Designing an antibody against a Suppressor of fused-like domain

The surface covered by the binder comprised a helix near the target's N-terminus, the loop following it, and neighbouring strand and loop residues, mixing charged side chains with nonpolar patches. The target was a Suppressor of fused-like domain-containing protein from Bacillales, and the binder was an antibody Fv. All structures and binding changes described here were computational predictions, not experimental observations.

Target sequence: MLVTGQLIDHCERFFGCRGELYQLEAADVLIAVYPASRRRGWWTYVTLELHKTGASECMLYSYQFQKGMIAHLATIASAVIRQWEQEQKRVQAGELFKLEEAIVEGSVLNHAVLTPAYFEEVGFEYYTNGADVIRFMMLHAIAESEAGYVERFGLDALQECFAHSGVDSLHVMRTPAI

Starting design: VH: EVQLQESGAELMKPGASVKISCKATGYTITDYYMEWIKQRPGHSLEWIGEIDPEDGDTYYNEKVKGKVTFTADASSNTAYMQLSSLTSEDSAVYYCARLAGPDGYWGQGTTLTVSS VL: DIELTQSPATLSVTPGDSVSLSCRASQSIRVQLHWYQQKSHESPRLLIKYVDVRLSGIPSRFSGSGSGTDFTLSINSVETEDFGVYFCQQVMSRPLTFGGGTKLDIK

The two are predicted to dock like this:
């Protein structure tokens, strides 16, 4: 059974359209891109083959198509694969990643934090075919100061700050809440 | 239960225009792309194009550029395909289909016959 | 456009035989291939999505395999209800294209 095809079908069922597939030259990482719609107000970027290493699949979102999101997600996917291969350790909510570049040019958001797939409908986050359970997790662009805050006080503390300040984590030019 | 009900068979003269409807029940058409497919007798299936019924964005096979127009009406839950300047090459069965959801659903087909 | 070549064009078999139907793409389509069955005067029926994802209600005797450019639909122990035409379809890039079909006939 080709689990990758099963994950593509899973995403298609929830997102309502086919994704465009991108394979980056340097990686065994396949990324699907789904356009924004009125029902889903953002572009969605999804890894599809991290499960081959035992890792969760990762997602990014943006309000407009940004080719750079594909590159950021591929870099993060490579780091996840290396961490699994070297340490046999699954990434979890609160995991932090340093981006090679800011999320977009001119932004101070140069890190990402992994969370449950909060933006998705019930039933999306965990895919199962009876033998495998594969999780989809969401990445949020954050500033270095916010990454340091997660290291000191945990993900929940940052999420409380975001809620208090009304932060929209998809606004790539936002001012840090910390 | 999801169903796609197409309009009935059409007999047309060359040069005319025809509009085929595809009414969806069991789901909201703005949730999924709608595909349109042509099949001439004894031939394979030919993809005509697709529409996102939510915003009206369309994608056409280059072979039918200028001949086909897709529209959708969310209030009636119905998608439409208009063919113009009909020729005998347009004689075929035309299907609407929703292929992105949990299952593949196809209309029953609309037979178009173009003859003088 | 991505072309799909199906072979053989016609396959005559006796119920109980096992068969393999071939679909070859003109360039890599990874796993973005669907299989359809069409019986005379009916709409196509989607059997398998993305090479090997069998839809609900499709018998387990149907299976798909392959990736890249070479794909196979296998039918273990053909039943009389399986006769008809089988199409592959690529869904990697627009225009979405279908193969020419393989007719599965009773011998």
């Amino acid at each position: 059974m080709l689990v990758t095809g099963q994950l593509i079908d899973h995403c298609e069922r929830f997102f309502g359209c086919r994704g465009e597939l991108y394979q980056l030259e340097a990686a065994d990482v396949l990324i699907a891109v789904y356009p924004a719609s009125r029902r889903r107000g953002w572009w969605t970027y999804v890894t599809l083959e991290l499960h081959k290493t035992g890792a969760s699949e990762c997602m990014l979102y943006s309000y407009q198509f940004q080719k750079g999101m594909i590159a950021h997600l591929a870099t993060i996917a490579s780091a996840v694969i290396r961490q699994w291969e070297q340490e046999q350790k699954r990434v979890q909510a609160g995991e932090l990643f340093k981006l090679e570049e800011a999320i977009v040019e001119g932004s101070v958001l140069n890190h990402a934090v992994l969370t449950p797939a909060y933006f998705e409908e019930v039933g999306f986050e965990y895919y199962t075919n009876g033998a495998d359970v594969i999780r989809f997790m969401m990445l949020h662009a954050i500033a270095e100061s916010e990454a340091g805050y997660v290291e000191r006080f945990g993900l929940d503390a940052l999420q409380e700050c975001f809620a208090h300040s009304g932060v929209d984590s998809l606004h790539v030019m936002r001012t840090p809440a910390i | 239960e999801v169903q796609l009900q197409e309009s009935g068979a059409e007999l047309m003269k060359p040069g005319a225009s025809v509009k085929i409807s595809c009414k969806a029940t069991g789901y909201t058409i703005t949730d999924y792309y709608m595909e349109w497919i042509k099949q001439r007798p004894g031939h394979s299936l030919e993809w005509i194009g697709e529409i996102d019924p939510e915003d009206g964005d369309t994608y056409y096979n280059e072979k039918v550029k200028g001949k086909v127009t897709f529209t959708a009406d969310a209030s009636s839950n119905t998608a439409y395909m208009q063919l113009s300047s009909l020729t005998s090459e347009d004689s075929a069965v035309y299907y609407c289909a929703r292929l992105a959801g949990p299952d593949g659903y196809w209309g029953q087909g609309t037979t178009l016959t173009v003859s003088s | 456009d991505i072309e799909l070549t199906q072979s053989p064009a016609t396959l005559s078999v006796t119920p109980g035989d096992s068969v393999s139907l071939s679909c070859r793409a003109s360039q890599s389509i990874r796993v973005q291939l669907h299989w359809y069955q069409q019986k005379s005067h009916e709409s196509p029926r989607l059997l398998i999505k993305y090479v090997d994802v069998r839809l609900s209600g499709i018998p387990s005797r149907f299976s798909g395999s392959g990736s890249g450019t070479d794909f196979t639909l296998s039918i273990n122990s053909v039943e009389t209800e399986d006769f008809g035409v089988y199409f592959c379809q690529q869904v990697m890039s627009r225009p979405l294209t279908f193969g020419g079909g393989t007719k599965l006939d009773i011998k």

The prefixes H: and L: mark the antibody's heavy and light chains, each numbered sequentially. Residues without a prefix belong to the target. Each step tested a mutation on the working design, meaning the best design up to that point.

Step 1. With L:Y50P in place, the target was predicted to be engaged far worse than by the starting design. In CDR-L2, L:Y50 had rested against G5, I8, D9 and E12 of the helix and hydrogen-bonded to E12. The proline variant could not be placed on the target with confidence. Proline has neither a broad ring face nor a hydroxyl, so it probably could not replace those interactions. Tyrosine stayed.

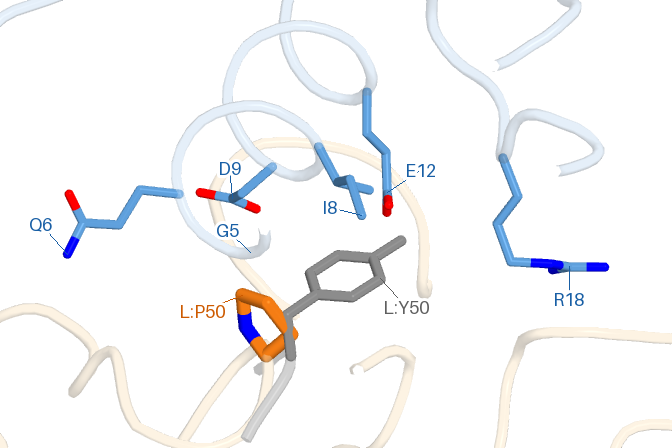
L:Y50P, overlaid on the earlier design's pose near G5, I8, D9 and E12, with the old side chain gray, the new one orange and target residues blue. Dashes in these pictures mark polar contacts in a single prediction; a bond that most other predictions lack is treated as absent in the text.

Step 2. For L:D52G, predicted binding to the target was higher. This CDR-L2 aspartate had pressed against the target's leucine L2. Glycine only grazed that residue, while L:S67 in the framework gained a contact with M1. Removing a charge from beside a nonpolar side chain may have helped, as may the added backbone freedom. The mutation entered the working design.

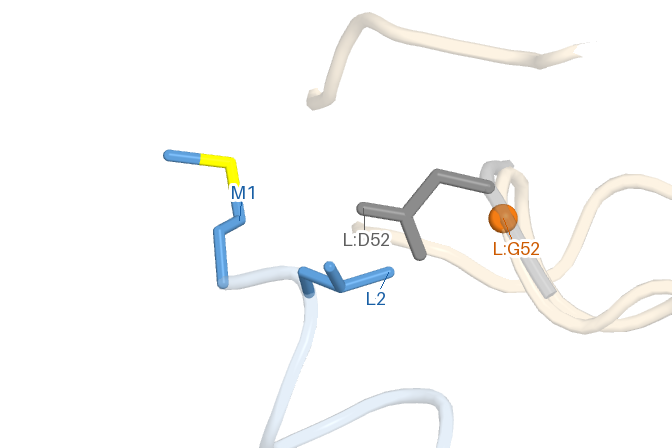
L:D52G beside the target's M1 and L2.

Step 3. In terms of predicted binding, H:T30I was neither a gain nor a loss. Neither threonine nor isoleucine at this CDR-H1 position held a steady contact with the target, although H:E54 gained a backbone hydrogen bond with R38. The extra hydrophobic surface apparently found nothing to cover, and the mutation was not kept.

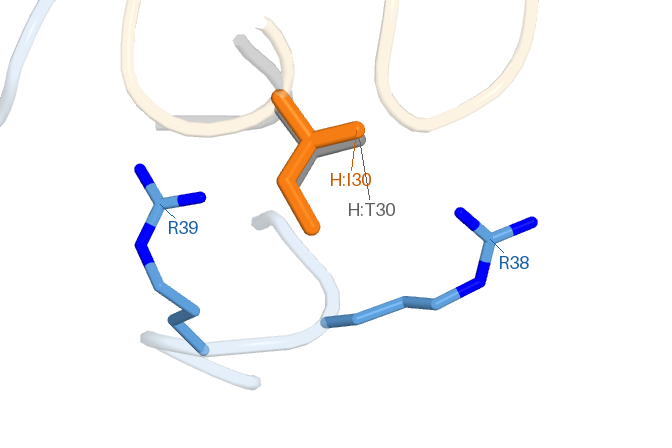
H:T30I near R38 and R39.

Step 4. When it came to H:E50D, computed binding stayed about where it was. H:E50 in CDR-H2 had formed a salt bridge with R18, which the shorter aspartate did not maintain. R18 also lost its contact with L:L96, but gained one with H:A100 and no longer lay close to the positive L:R94. These changes may have offset one another. The working design retained glutamate.

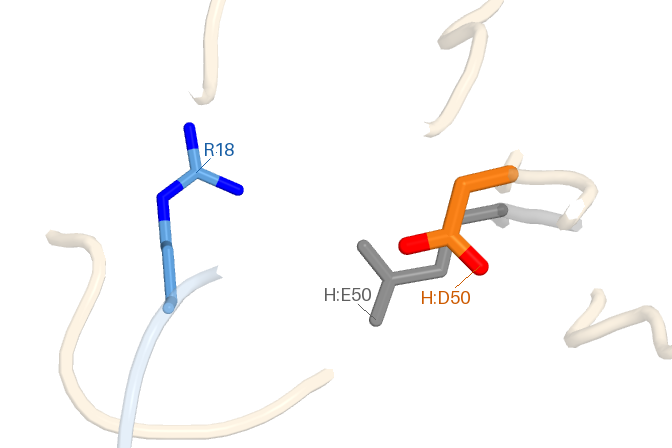
H:E50D and the target's R18.

Step 5. With L:R94Y in place, the target was predicted to be engaged less well than by the working design. The CDR-L3 arginine had sat near the like charge of R18, whereas tyrosine hydrogen-bonded to R18. That exchange looked favorable, so these contacts did not explain the decline. Arginine was retained.

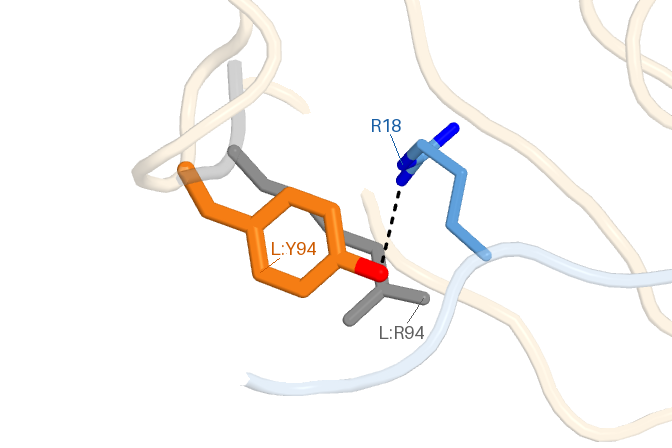
L:R94Y next to R18.

Step 6. For H:D31Y, predicted binding was essentially steady. The aspartate in CDR-H1 had only brushed G16 and R39, and tyrosine lay against R39. An aromatic ring can pair well with arginine, but this contact seemed to add little, and the mutation was set aside.

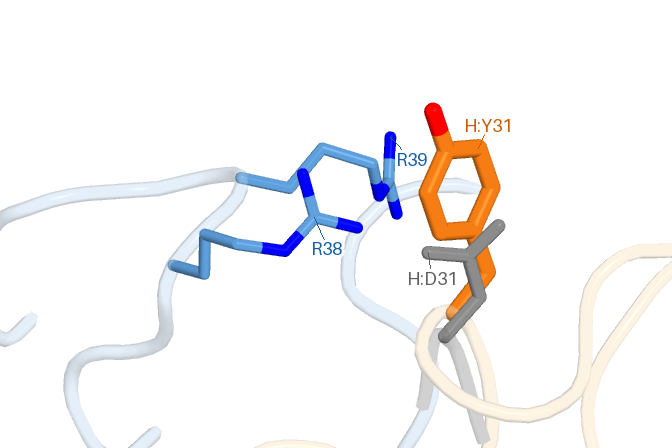
H:D31Y near R38 and R39.

Step 7. In terms of predicted binding, H:Y33K was an improvement over the working design. The CDR-H1 tyrosine had leaned on C17, while lysine had no lasting target contact. Elsewhere, the backbone of H:G101 gained a hydrogen bond to E12, and R18 lost both its proximity to L:R94 and its contact with L:L96. The benefit was therefore probably indirect, perhaps from CDR-H3 settling differently once the ring was gone. The mutation was carried forward.

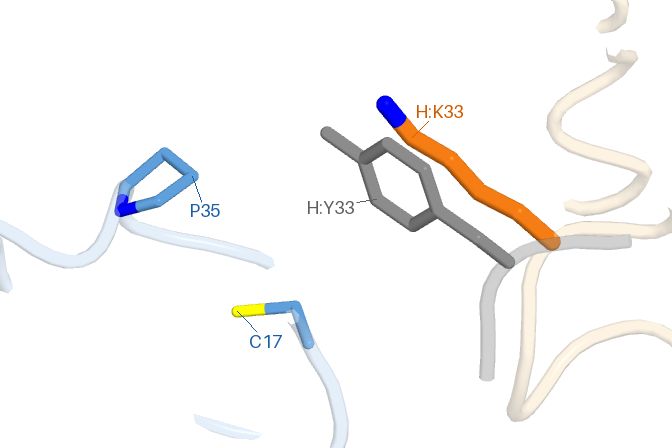
H:Y33K with the target's C17 and P35.

Step 8. When it came to L:R30I, computed binding got better. In CDR-L1, arginine had hydrogen-bonded to Q23, formed a salt bridge with E49 and touched the target's leucine L30. Isoleucine gave up the polar interactions and nestled against the target's L21 and L30, while L:M92 also came to rest on L21. Exposed polar pairs compete with water, so covering these leucines was plausibly worth more. The mutation joined the working design.

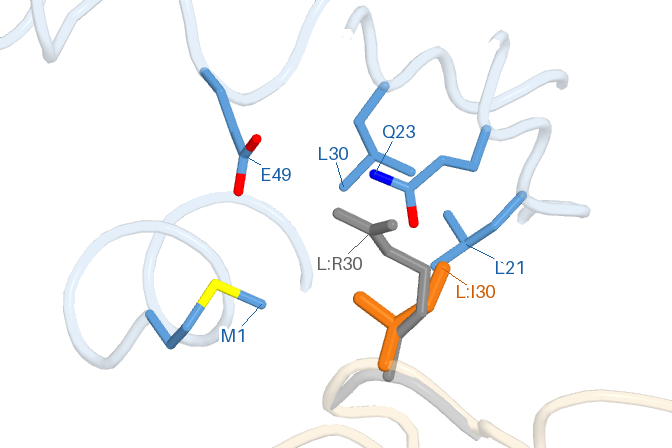
L:R30I among the target's L21, Q23, L30 and E49.

Step 9. With H:G101N in place, the target was predicted to be engaged worse than by the working design. This CDR-H3 position kept its backbone hydrogen bond to E12, but its neighbours suffered: H:A100 left C17, and H:P102 lost its backbone hydrogen bond to R13. The loop may have needed glycine's small size or unusual backbone angles to lie against the target. Glycine stayed.

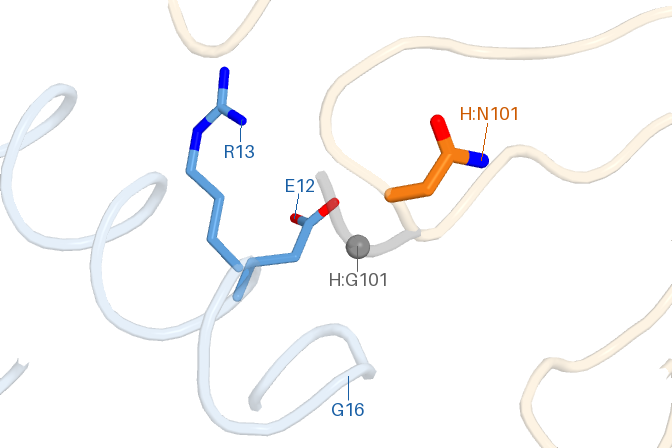
H:G101N near E12, R13 and G16.

Step 10. For H:P102Q, predicted binding held roughly steady. The proline in CDR-H3 had hydrogen-bonded to R13 through its backbone. Glutamine made only a glancing contact with R13, while H:A100 gained a contact with R18. The bond to R13 thus appeared dispensable or replaceable, but the mutation offered no advantage and was not adopted.

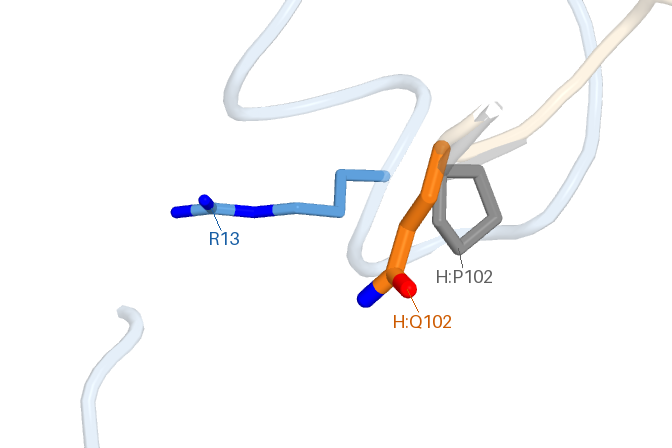
H:P102Q beside R13.

Step 11. In terms of predicted binding, H:G101H was a step backward. Histidine scarcely reached E12, where glycine had made a backbone hydrogen bond. As with asparagine, the contacts of H:A100 with C17 and of H:P102 with R13 disappeared. Different side chains causing the same losses strengthened the inference that this loop was best served by glycine, which was kept.

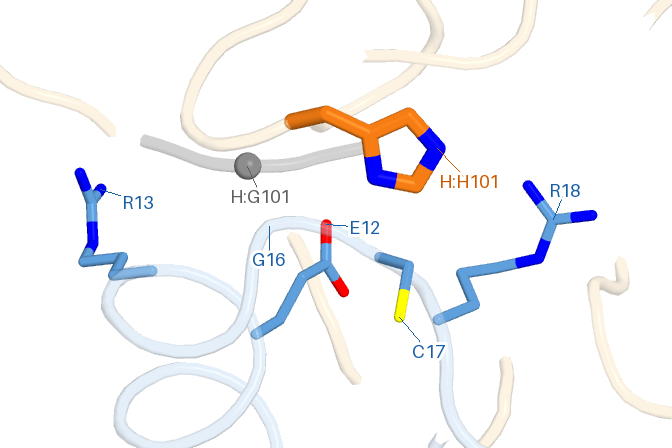
H:G101H near E12, R13, C17 and R18.

Step 12. When it came to H:D31N, computed binding remained much the same. Asparagine settled against R39, which aspartate had only skimmed along with G16, and H:A100 gained a contact with R18. Acidic, aromatic and neutral polar residues had now performed alike here, suggesting a tolerant position at the edge of the interface. Aspartate remained.

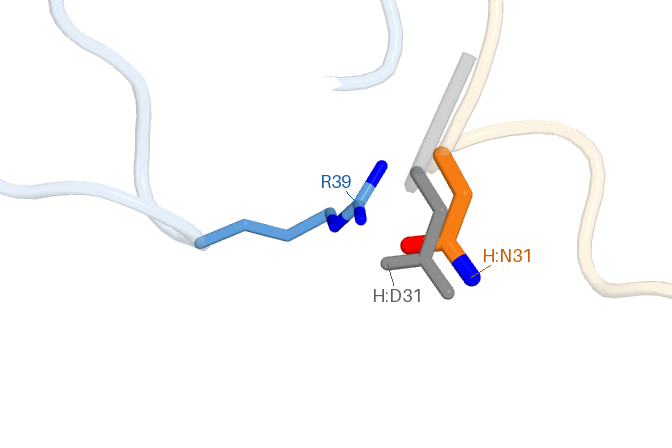
H:D31N beside R39.

Step 13. With L:Y50W in place, the target was predicted to be engaged far worse than by the working design. Tyrosine's fit against G5, I8, D9 and E12 gave way to a complex with no reliable arrangement. Aromatic character alone was evidently insufficient: tryptophan is bulkier and lacks the hydroxyl that could bond to E12. The mutation was discarded.

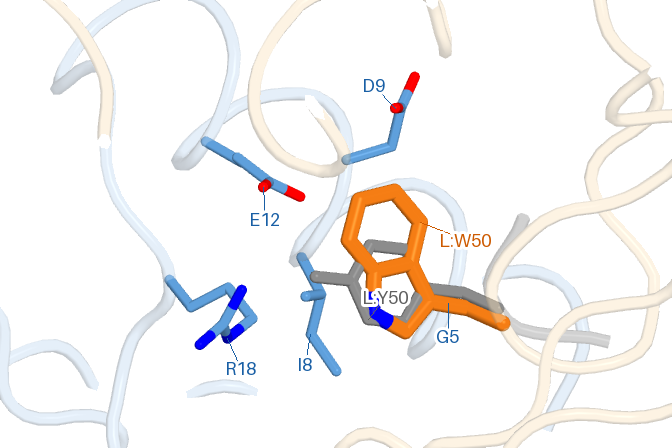
L:Y50W with G5, I8, D9 and E12.

Step 14. For H:E54G, predicted binding was about unchanged. The CDR-H2 glutamate had lain against R38, formed a salt bridge with it and hydrogen-bonded to its backbone. Glycine kept none of these interactions. They may have been worth little once the costs of shedding water and ordering long side chains were paid. The working design kept glutamate.

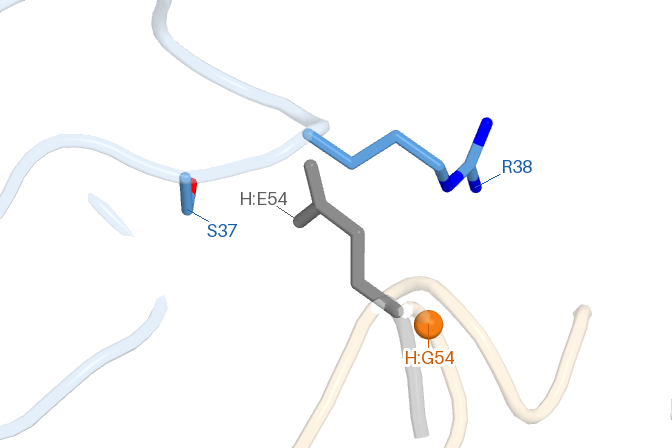
H:E54G near S37 and R38.

Step 15. In terms of predicted binding, L:V31S was a setback. Valine in CDR-L1 had made a nonpolar contact with M1, whereas serine only lightly touched T4, G5 and I8. The smaller, polar side chain probably left the methionine less well covered. Valine was retained.

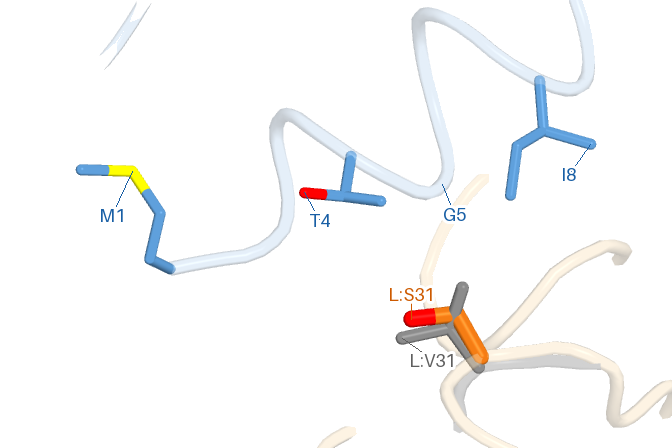
L:V31S near M1, T4, G5 and I8.

Step 16. When it came to L:Y50N, computed binding got far worse. No dependable binding arrangement emerged once tyrosine's contacts with G5, I8, D9 and E12 were removed. Asparagine can donate a hydrogen bond but lacks the ring and the reach. Together with proline and tryptophan, it suggested that the helix called for tyrosine's particular combination of shape and hydroxyl. Tyrosine again stayed.

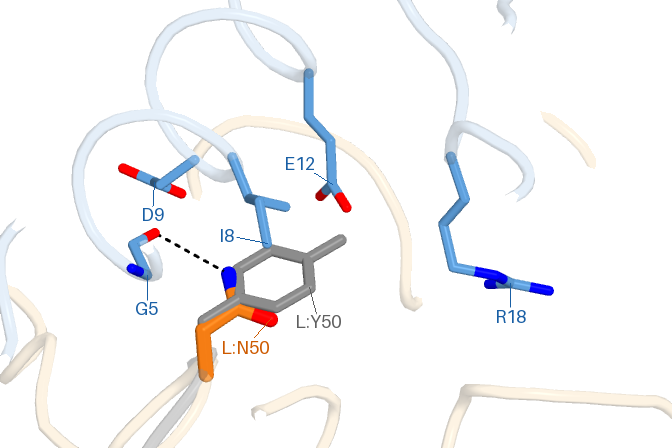
L:Y50N with G5, I8, D9 and E12.

The best design overall was the one reached in step 8, carrying H:Y33K/L:R30I/L:D52G. It was predicted to bind far better than the starting design, and its interface was modelled with confidence.

Final design: VH: EVQLQESGAELMKPGASVKISCKATGYTITDYKMEWIKQRPGHSLEWIGEIDPEDGDTYYNEKVKGKVTFTADASSNTAYMQLSSLTSEDSAVYYCARLAGPDGYWGQGTTLTVSS VL: DIELTQSPATLSVTPGDSVSLSCRASQSIIVQLHWYQQKSHESPRLLIKYVGVRLSGIPSRFSGSGSGTDFTLSINSVETEDFGVYFCQQVMSRPLTFGGGTKLDIK

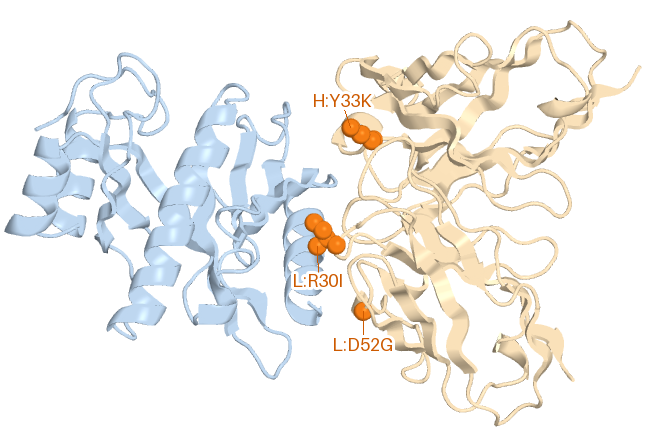
The whole final complex, with the target pale blue, the binder pale orange and the side chains that differ from the start shown as orange spheres.

Above all, the predictions favored tyrosine at L:50, lying along the helix and hydrogen-bonding to E12. They also favored nonpolar cover for the target's nonpolar patches, with L:I30 on the leucines L21 and L30, and L:V31 on M1. Glycine was preferred at H:101, where CDR-H3 met the helix through its backbone, and it outperformed aspartate at L:52. Lysine was preferred to tyrosine at H:33, apparently for indirect reasons. Salt bridges from L:K49 to D9 and E12, and from H:E35 to R18, appeared in both the first and final models, but their worth went untested.

The changes to avoid, according to the predictions, were replacing L:Y50, adding a side chain at H:101, making L:31 small and polar, and exchanging L:R94 for tyrosine. Making or breaking contacts with R38 and R39 had little computed effect. What this target seemed to reward was a close fit to its helix and nearby nonpolar residues, more than additional polar contacts.